The surface covered by the binder was a largely helical face of the ribonuclease VapC from Hyphomicrobiales. It comprised an aromatic and aliphatic patch, a short loop with accessible backbone, a pair of arginines and an acidic stretch of helix. The binder was a nanobody (VHH). All structures and binding outcomes described here were computed, not measured.

Target sequence: MSRFVVDASIVLKWFFDEGDRAEARALLASGASLLAPTLVQAEVANALWKKKRAGAMTVEDAIHICAQLPPFFQRLFPVEPLLPVAIELSFRLDHAIYDCIYLSLARETDCPFLTADRRLARKAAGERDLPPILSLDHWRP

Starting nanobody sequence: QVQLQESGGGLVQPGGSLRLSCAASGSMPGLISMGWYRQPPGKQREWVATIFMGVIPEYADSVKGRFAISRDNAKNTVYLQMNDLKPEDTAVYYCNALLKGSESWGQGTQVTVSS

Backbone model:
């Protein structure tokens, strides 16, 4: 059974069509085990707030969407235990802490990390202590 | 296992309206979408409309502007309001629930549009 750490760049594609929503939803429907830090919930909520400012999202819909997220994950992990490794990675990669929390989880769980963020993937490529970094084009076995 | 029960089908004149209902019961952790498919006489089942995560409606091109999908999240019931019905809309309409790793179908309800 496939297990992946997914970041907000993947999760947001379930909701917003930026060209690859179908593949992101195929991952969601596949039965693969998805892991994320609880941070993903805040990131989704923030993206919905941006859509509300643009007139595309009601408060009621945003609350409902966020309430439906946990069942899609095998587990949502607390952020605090992930921070020591996330900080190390953030400084080493010169990259924002929020994305490095996902990398910390991928390392902790020894799960491939699936992201649509090409800059993060490039920065993390070749790190000896990280599992494979995958894109939506290559998550299928 | 999710059980789905459709209702609201029937015979209607062209230009008329019908409202289909699908009541869902059972455990639904990881519900991705609920929606409607239809099977016209002698044809394969085709997608009609889906409501993603109870809030985002999506439609096949052939029904956009005429059909409206909605969900009562408190009752786990999905509705398909079908307006400006055409003979081409004649089909058995099936409710579908897609959960993470599984899929459930109702028994179908007949919609017939004839003059």
């Amino acid at each position: 059974m496939s297990r992946f750490v997914v970041d907000a760049s993947i999760v947001l594609k379930w909701f917003f069509d930026e060209g690859d929503r179908a593949e992101a939803r195929a991952l969601l429907a596949s039965g693969a085990s998805l892991l994320a830090p609880t941070l993903v919930q805040a990131e989704v909520a923030n993206a919905l707030w941006k859509k509300k400012r643009a007139g595309a999202m009601t408060v009621e819909d945003a609350i409902h969407i966020c309430a439906q997220l946990p069942p899609f994950f095998q587990r949502l992990f607390p952020v605090e235990p992930l921070l020591p490794v996330a900080i190390e990675l953030s400084f080493r990669l010169d990259h924002a802490i929020y994305d490095c929390i996902y990398l910390s989880l991928a390392r902790e769980t020894d799960c491939p990390f699936l992201t649509a963020d090409r800059r993060l993937a490039r920065k993390a490529a070749g790190e000896r202590d990280l599992p494979p970094i995958l894109s939506l084009d290559h998550w299928r076995p | 296992q999710v059980q789905l029960q459709e209702s609201g089908g029937g015979l209607v004149q062209p230009g008329g309206s019908l409202r289909l209902s699908c009541a869902a019961s059972g455990s639904m952790p990881g519900l991705i979408s609920m929606g409607w498919y239809r099977q016209p006489p002698g044809k394969q089942r085709e997608w009609v409309a889906t409501i993603f995560m109870g809030v985002i409606p999506e439609y096949a091109d052939s029904v956009k502007g005429r059909f409206a999908i909605s969900r009562d999240n408190a009752k786990n019931t999905v509705y398909l309001q079908m307006n400006d019905l055409k003979p081409e809309d004649t089909a058995v309409y099936y409710c579908n629930a897609l959960l993470k790793g599984s899929e459930s179908w109702g028994q179908g309800t007949q919609v017939t549009v004839s003059s």

Residues were numbered sequentially along each chain, without an antibody scheme. In the starting model, nanobody I32 (CDR1), F52 and M53 (CDR2) together covered target W14, F15, L28 and F72. Nanobody E58 paired with the arginines, while K100 and G101 (CDR3) hydrogen-bonded to the target backbone. Each mutant was built on and compared with the best design so far, termed the template. All mutations were in the nanobody.

When G54→K/E58→Q was introduced, the nanobody was predicted to bind far worse than the template. In CDR2, G54 had only grazed target H64, whereas E58 had formed salt bridges with target R21 and R25. The mutant could not be placed reliably. Neutral glutamine cannot preserve those charge pairs, and replacing glycine may have strained the loop, but the two effects were not separable.

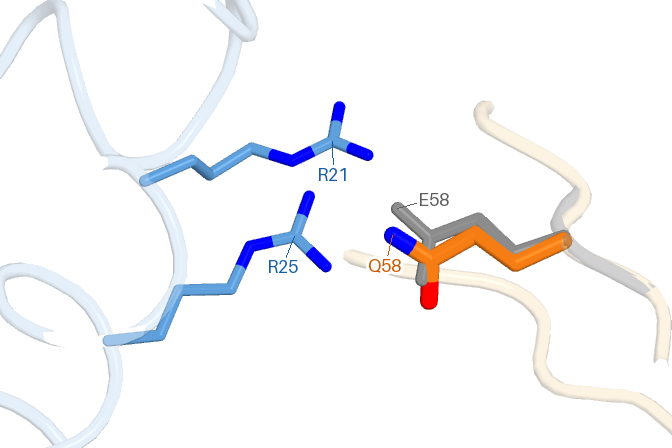
E58→Q near target R21 and R25, with the mutant laid onto the template pose (old side chain gray, new side chain orange, target residues blue). In every panel, a dashed line is a polar contact in that particular model; some don't hold up in repeat predictions, and the text doesn't count them.

Computationally, the mutant carrying I32→P/F52→L bound far less favorably than the template. I32 had rested against target L28, A29 and F72, and F52 against target W14, F15, R25 and L28. No dependable binding mode emerged. Proline may have distorted CDR1, and leucine offered less surface than a phenyl ring to the aromatic patch.

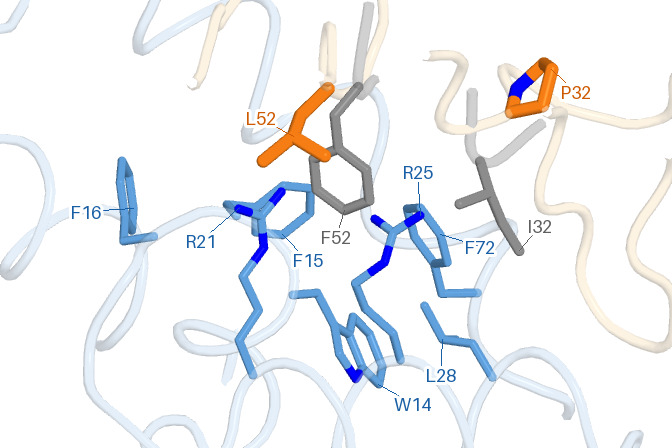
F52→L and I32→P with target W14, F15, R25, L28 and F72.

The change I32→K/G54→P made the predicted hold on the target much looser. The model gave no trustworthy orientation. Lysine would have brought a charge to the nonpolar site formed by target L28, A29 and F72, while proline would have restricted the CDR2 backbone beside target H64. Either could have been responsible.

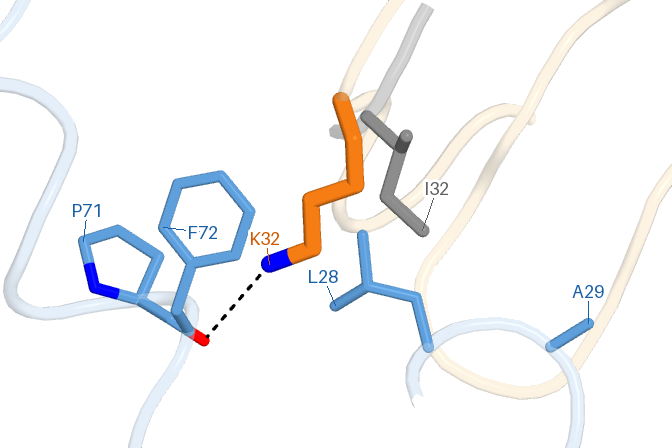
I32→K with target L28, A29, P71 and F72.

With I56→P/K100→R in place, the nanobody was expected to bind far worse. I56 had contacted target F15, and K100 had hydrogen-bonded to the backbone of target L28 and A32 while lying against G31 and F72. The new contacts could not be assigned. Arginine retains both charge and hydrogen-bond donors, so proline, which removes a backbone NH from CDR2, seemed the likelier cause.

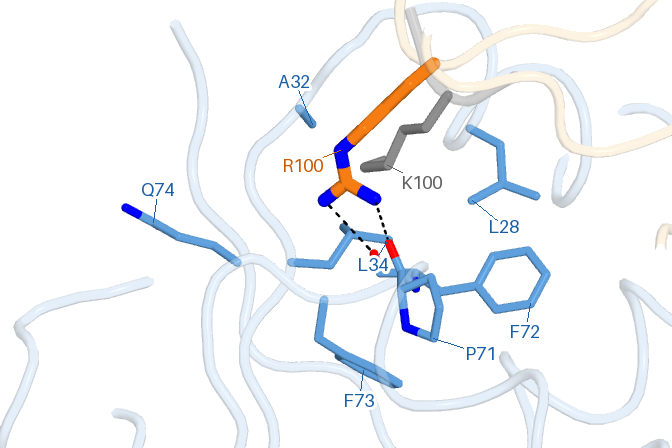
K100→R with target L28, A32, L34 and P71 to Q74.

In the computation, the L98→Q/K100→R mutant bound more favorably than the template and replaced it. Within CDR3, Q98 settled against target A29, which leucine had scarcely reached. R100 kept the backbone hydrogen bonds to target L28 and A32, added one to the backbone of F72, and packed against L28. Its branched guanidinium group plausibly suited this cluster of carbonyls, although neither mutation could be credited alone. The tolerance of arginine here further implicated proline in the preceding mutant.

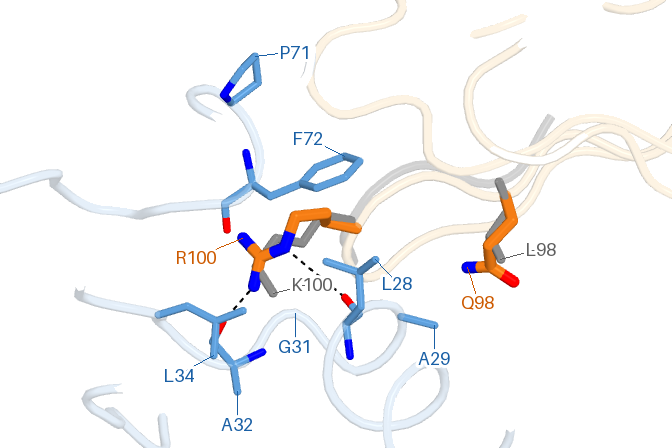
K100→R and L98→Q with target L28, A29, G31, A32 and F72.

The modelled effect of L31→S/R100→L was a much looser hold. L31 in CDR1 had only brushed target F72, and the mutant found no well-defined position. Leucine at 100 could not supply the side-chain hydrogen bonds of arginine, but serine might also have altered how CDR1 presented the neighboring I32.

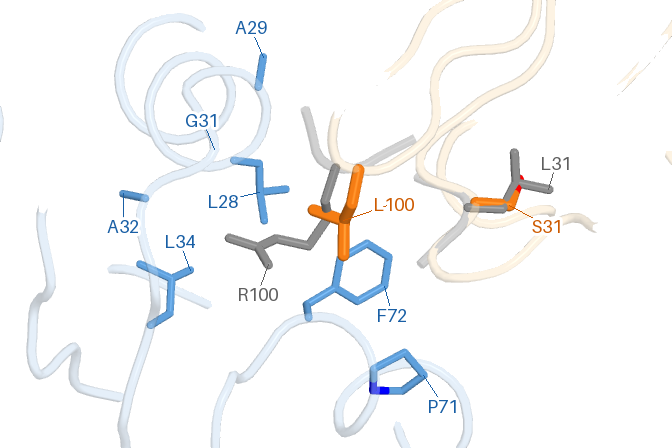
R100→L and L31→S with target L28, A32, P71 and F72.

When G30→A/F52→T/R100→E was made, predicted binding was far worse. G30 in CDR1 had made only glancing contact with target P71 and F72, and the mutant complex was too uncertain to interpret. Threonine removed the ring that had met target W14 and F15, and glutamate would have faced backbone carbonyls with a negative charge. Both seemed more disruptive than the added methyl group at 30.

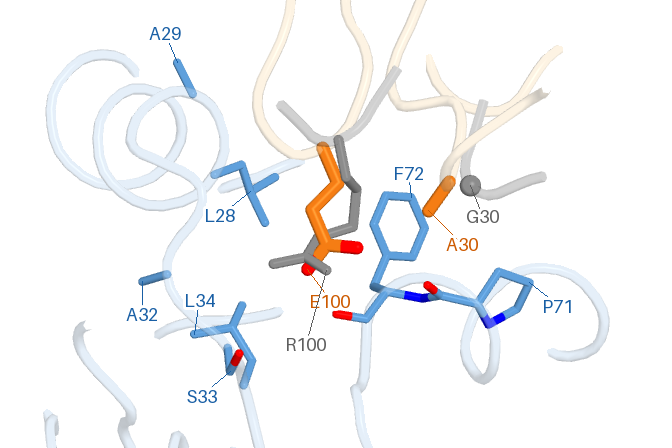
R100→E and G30→A with target L28, A32, P71 and F72.

Computationally, the nanobody carrying I56→F/R100→V bound more favorably, and it became the template. Whereas I56 had touched only target F15, F56 also reached target M57 and I65. V100 gave up the backbone hydrogen bonds but still lay against target L28 and F72. Elsewhere, nanobody M53 gained a backbone hydrogen bond to target Q68, while F52 lost contact with target L28 and V55 with target H64. Broader aromatic packing may have outweighed these losses. Hydrogen bonds from position 100 were evidently dispensable in this setting.

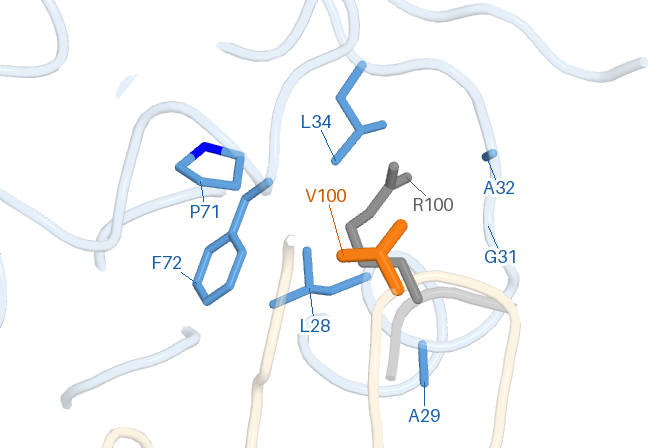
R100→V with target L28, G31, A32 and F72.

The change M53→Y/V100→D greatly loosened the predicted hold. M53 had nestled among target F15, I65, Q68 and F72, with backbone hydrogen bonds to H64 and Q68. No credible complex was obtained. A rigid tyrosine may not have fitted where flexible methionine did, and aspartate would have put a charge against target L28 and F72.

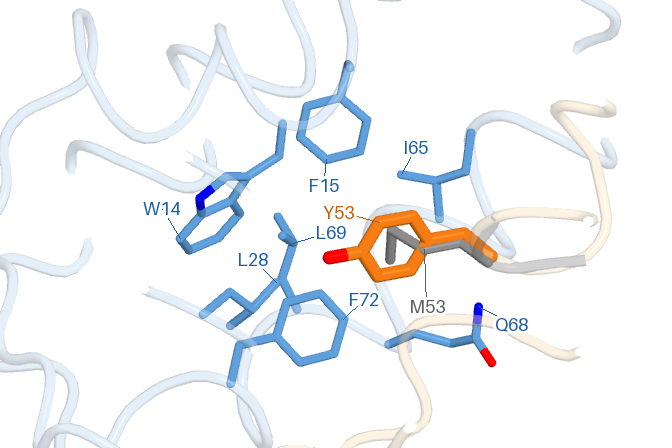
M53→Y with target F15, I65, Q68 and F72, the mutant laid onto the template pose.

With V55→K/V100→K introduced, the nanobody was predicted to bind worse. V55 in CDR2 had contacted target D61 and I65, whereas K55 formed salt bridges with target E60 and D61 and lay along H64. K100 hydrogen-bonded to the backbone of target A32 and kept contact with F72, but not L28. Nanobody F56 exchanged target M57 for D61 and H64, and M53 lost its contact with target I65 and its hydrogen bond to Q68. The new charge pairs apparently did not repay the lost interactions, perhaps because water competes well for surface charges.

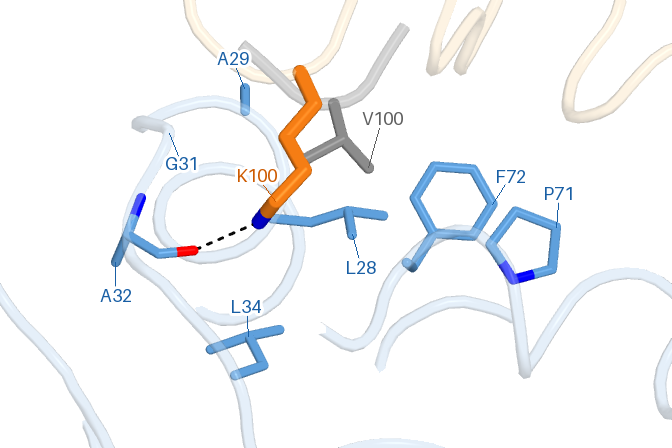
V100→K with target L28, A32, P71 and F72.

In the model, the G30→L/V55→K/V100→K mutant bound more favorably than the template, and all three mutations were carried forward. L30 packed against target P71 and F72, which glycine had hardly touched. K55 contacted target H64 and formed a salt bridge with D61, and K100 hydrogen-bonded to the backbone of target L28, S30 and A32. The contacts of nanobody M53 and F56 shifted as in the preceding mutant. Because the two mutants differed only at position 30, leucine accounted for the reversal, probably by covering the proline and phenyl rings.

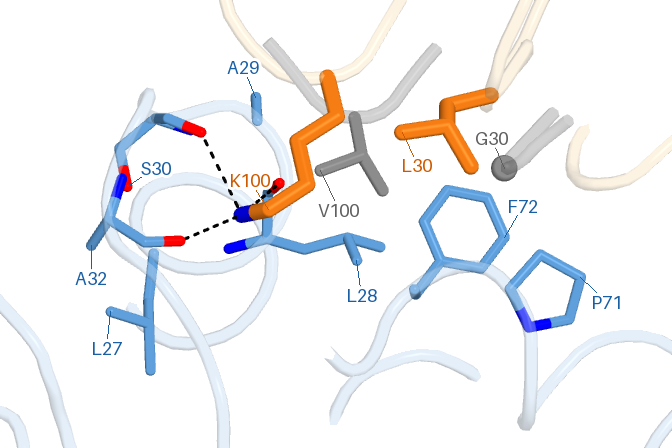
V100→K and G30→L with target L28, S30, A32, P71 and F72.

The computed effect of F56→Y/G101→L was a much looser hold. Y56 stayed against target F15, H64 and I65, and traded packing on D61 for a hydrogen bond to its backbone. L101 touched target G31 but lacked the main-chain hydrogen bond that G101 had made with target A29. A side chain at 101 may have prevented the close approach of CDR3, although a cost of burying the tyrosine hydroxyl could not be excluded.

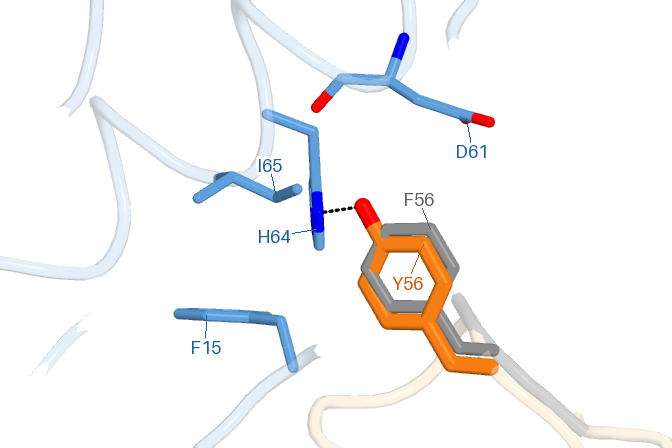
F56→Y with target F15, D61, H64 and I65.

When M53→L/G101→T was made, the nanobody was expected to bind far worse. Its placement was unresolved. Branched leucine may have fitted less well than methionine among target F15, Q68 and F72, and threonine may have hindered the backbone pairing of position 101 with target A29.

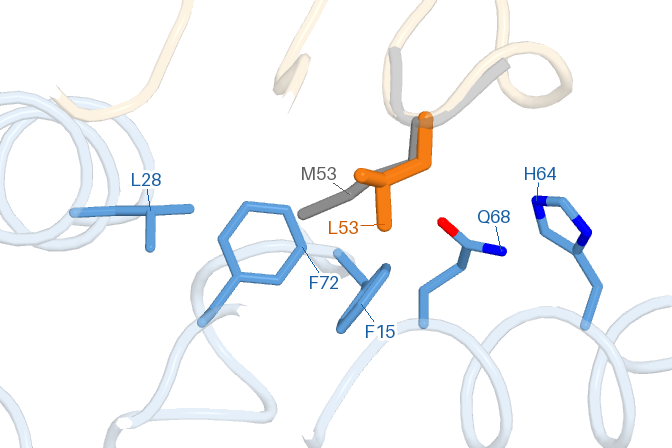
M53→L with target F15, L28, H64, Q68 and F72.

Computationally, the mutant carrying P29→T/K55→V/L99→G bound far less favorably than the template. P29 in CDR1 had made no persistent contact, and T29 only skimmed target P71. Position 99 in CDR3 remained marginally in touch with target A29. V55 contacted target D61, H64 and I65 without the salt bridge, F56 moved from target D61 and H64 to M57, and K100 lost its hydrogen bond to target S30. These modest shifts did not readily explain so large a decline. Removing a proline and adding a glycine may have made both loops more flexible.

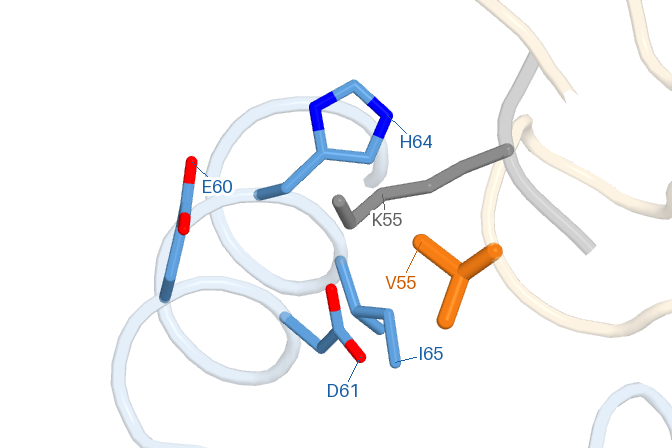
K55→V with target E60, D61, H64 and I65.

The change I32→M/K100→L left the predicted hold much looser. No reliable arrangement was found. The longer methionine may have fitted poorly against target L28, A29 and F72, and leucine could not reproduce the hydrogen bonds of K100. Since valine had been tolerated at 100, the loss of those bonds alone was an incomplete explanation.

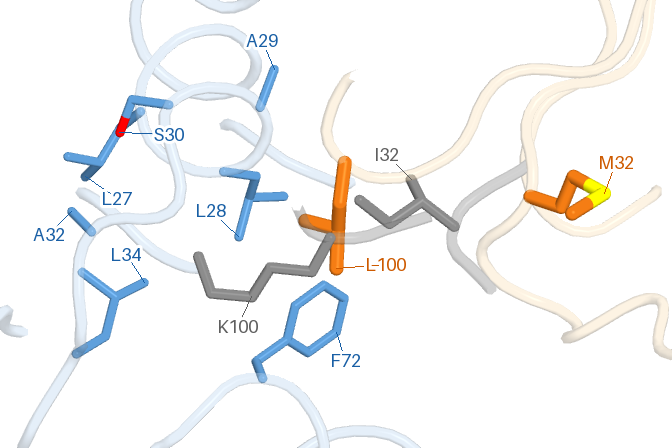
K100→L and I32→M with target L28, A29, S30, A32 and F72.

The best design overall was the template produced by G30→L/V55→K/V100→K. It differed from the start by G30→L/V55→K/I56→F/L98→Q, position 100 having returned to lysine. Its interface was modelled with confidence, and it was predicted to bind far better than the starting nanobody.

Final nanobody sequence: QVQLQESGGGLVQPGGSLRLSCAASGSMPLLISMGWYRQPPGKQREWVATIFMGKFPEYADSVKGRFAISRDNAKNTVYLQMNDLKPEDTAVYYCNAQLKGSESWGQGTQVTVSS

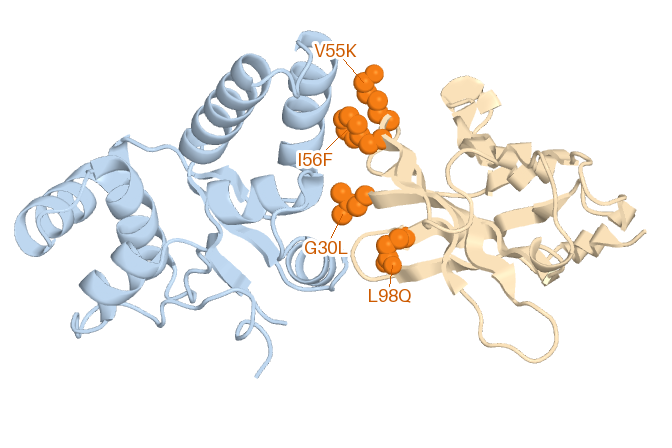
The final complex, with the target pale blue, the nanobody pale orange and the side chains that differ from the start as orange spheres.

Taken together, the predictions favored broad nonpolar coverage of target W14, F15, L28, P71 and F72. On the nanobody, this meant leucine at 30 (the only individually isolated gain), isoleucine at 32, phenylalanines at 52 and 56, and flexible methionine at 53. Around that core, the favored design had an acid at 58 for target R21 and R25, glutamine at 98 beside target A29, and glycine at 101 for backbone pairing. Position 100 accommodated lysine or arginine as a donor to the target backbone, or valine as a compact packing group. Lysine at 55 complemented target D61 but was not shown to help by itself. The predictions disfavored mutants with prolines at 32, 54 or 56, a charge at 32, smaller residues at 52, replacements of M53, acids or leucine at 100, or a side chain at 101, although each of these was tested only alongside other mutations.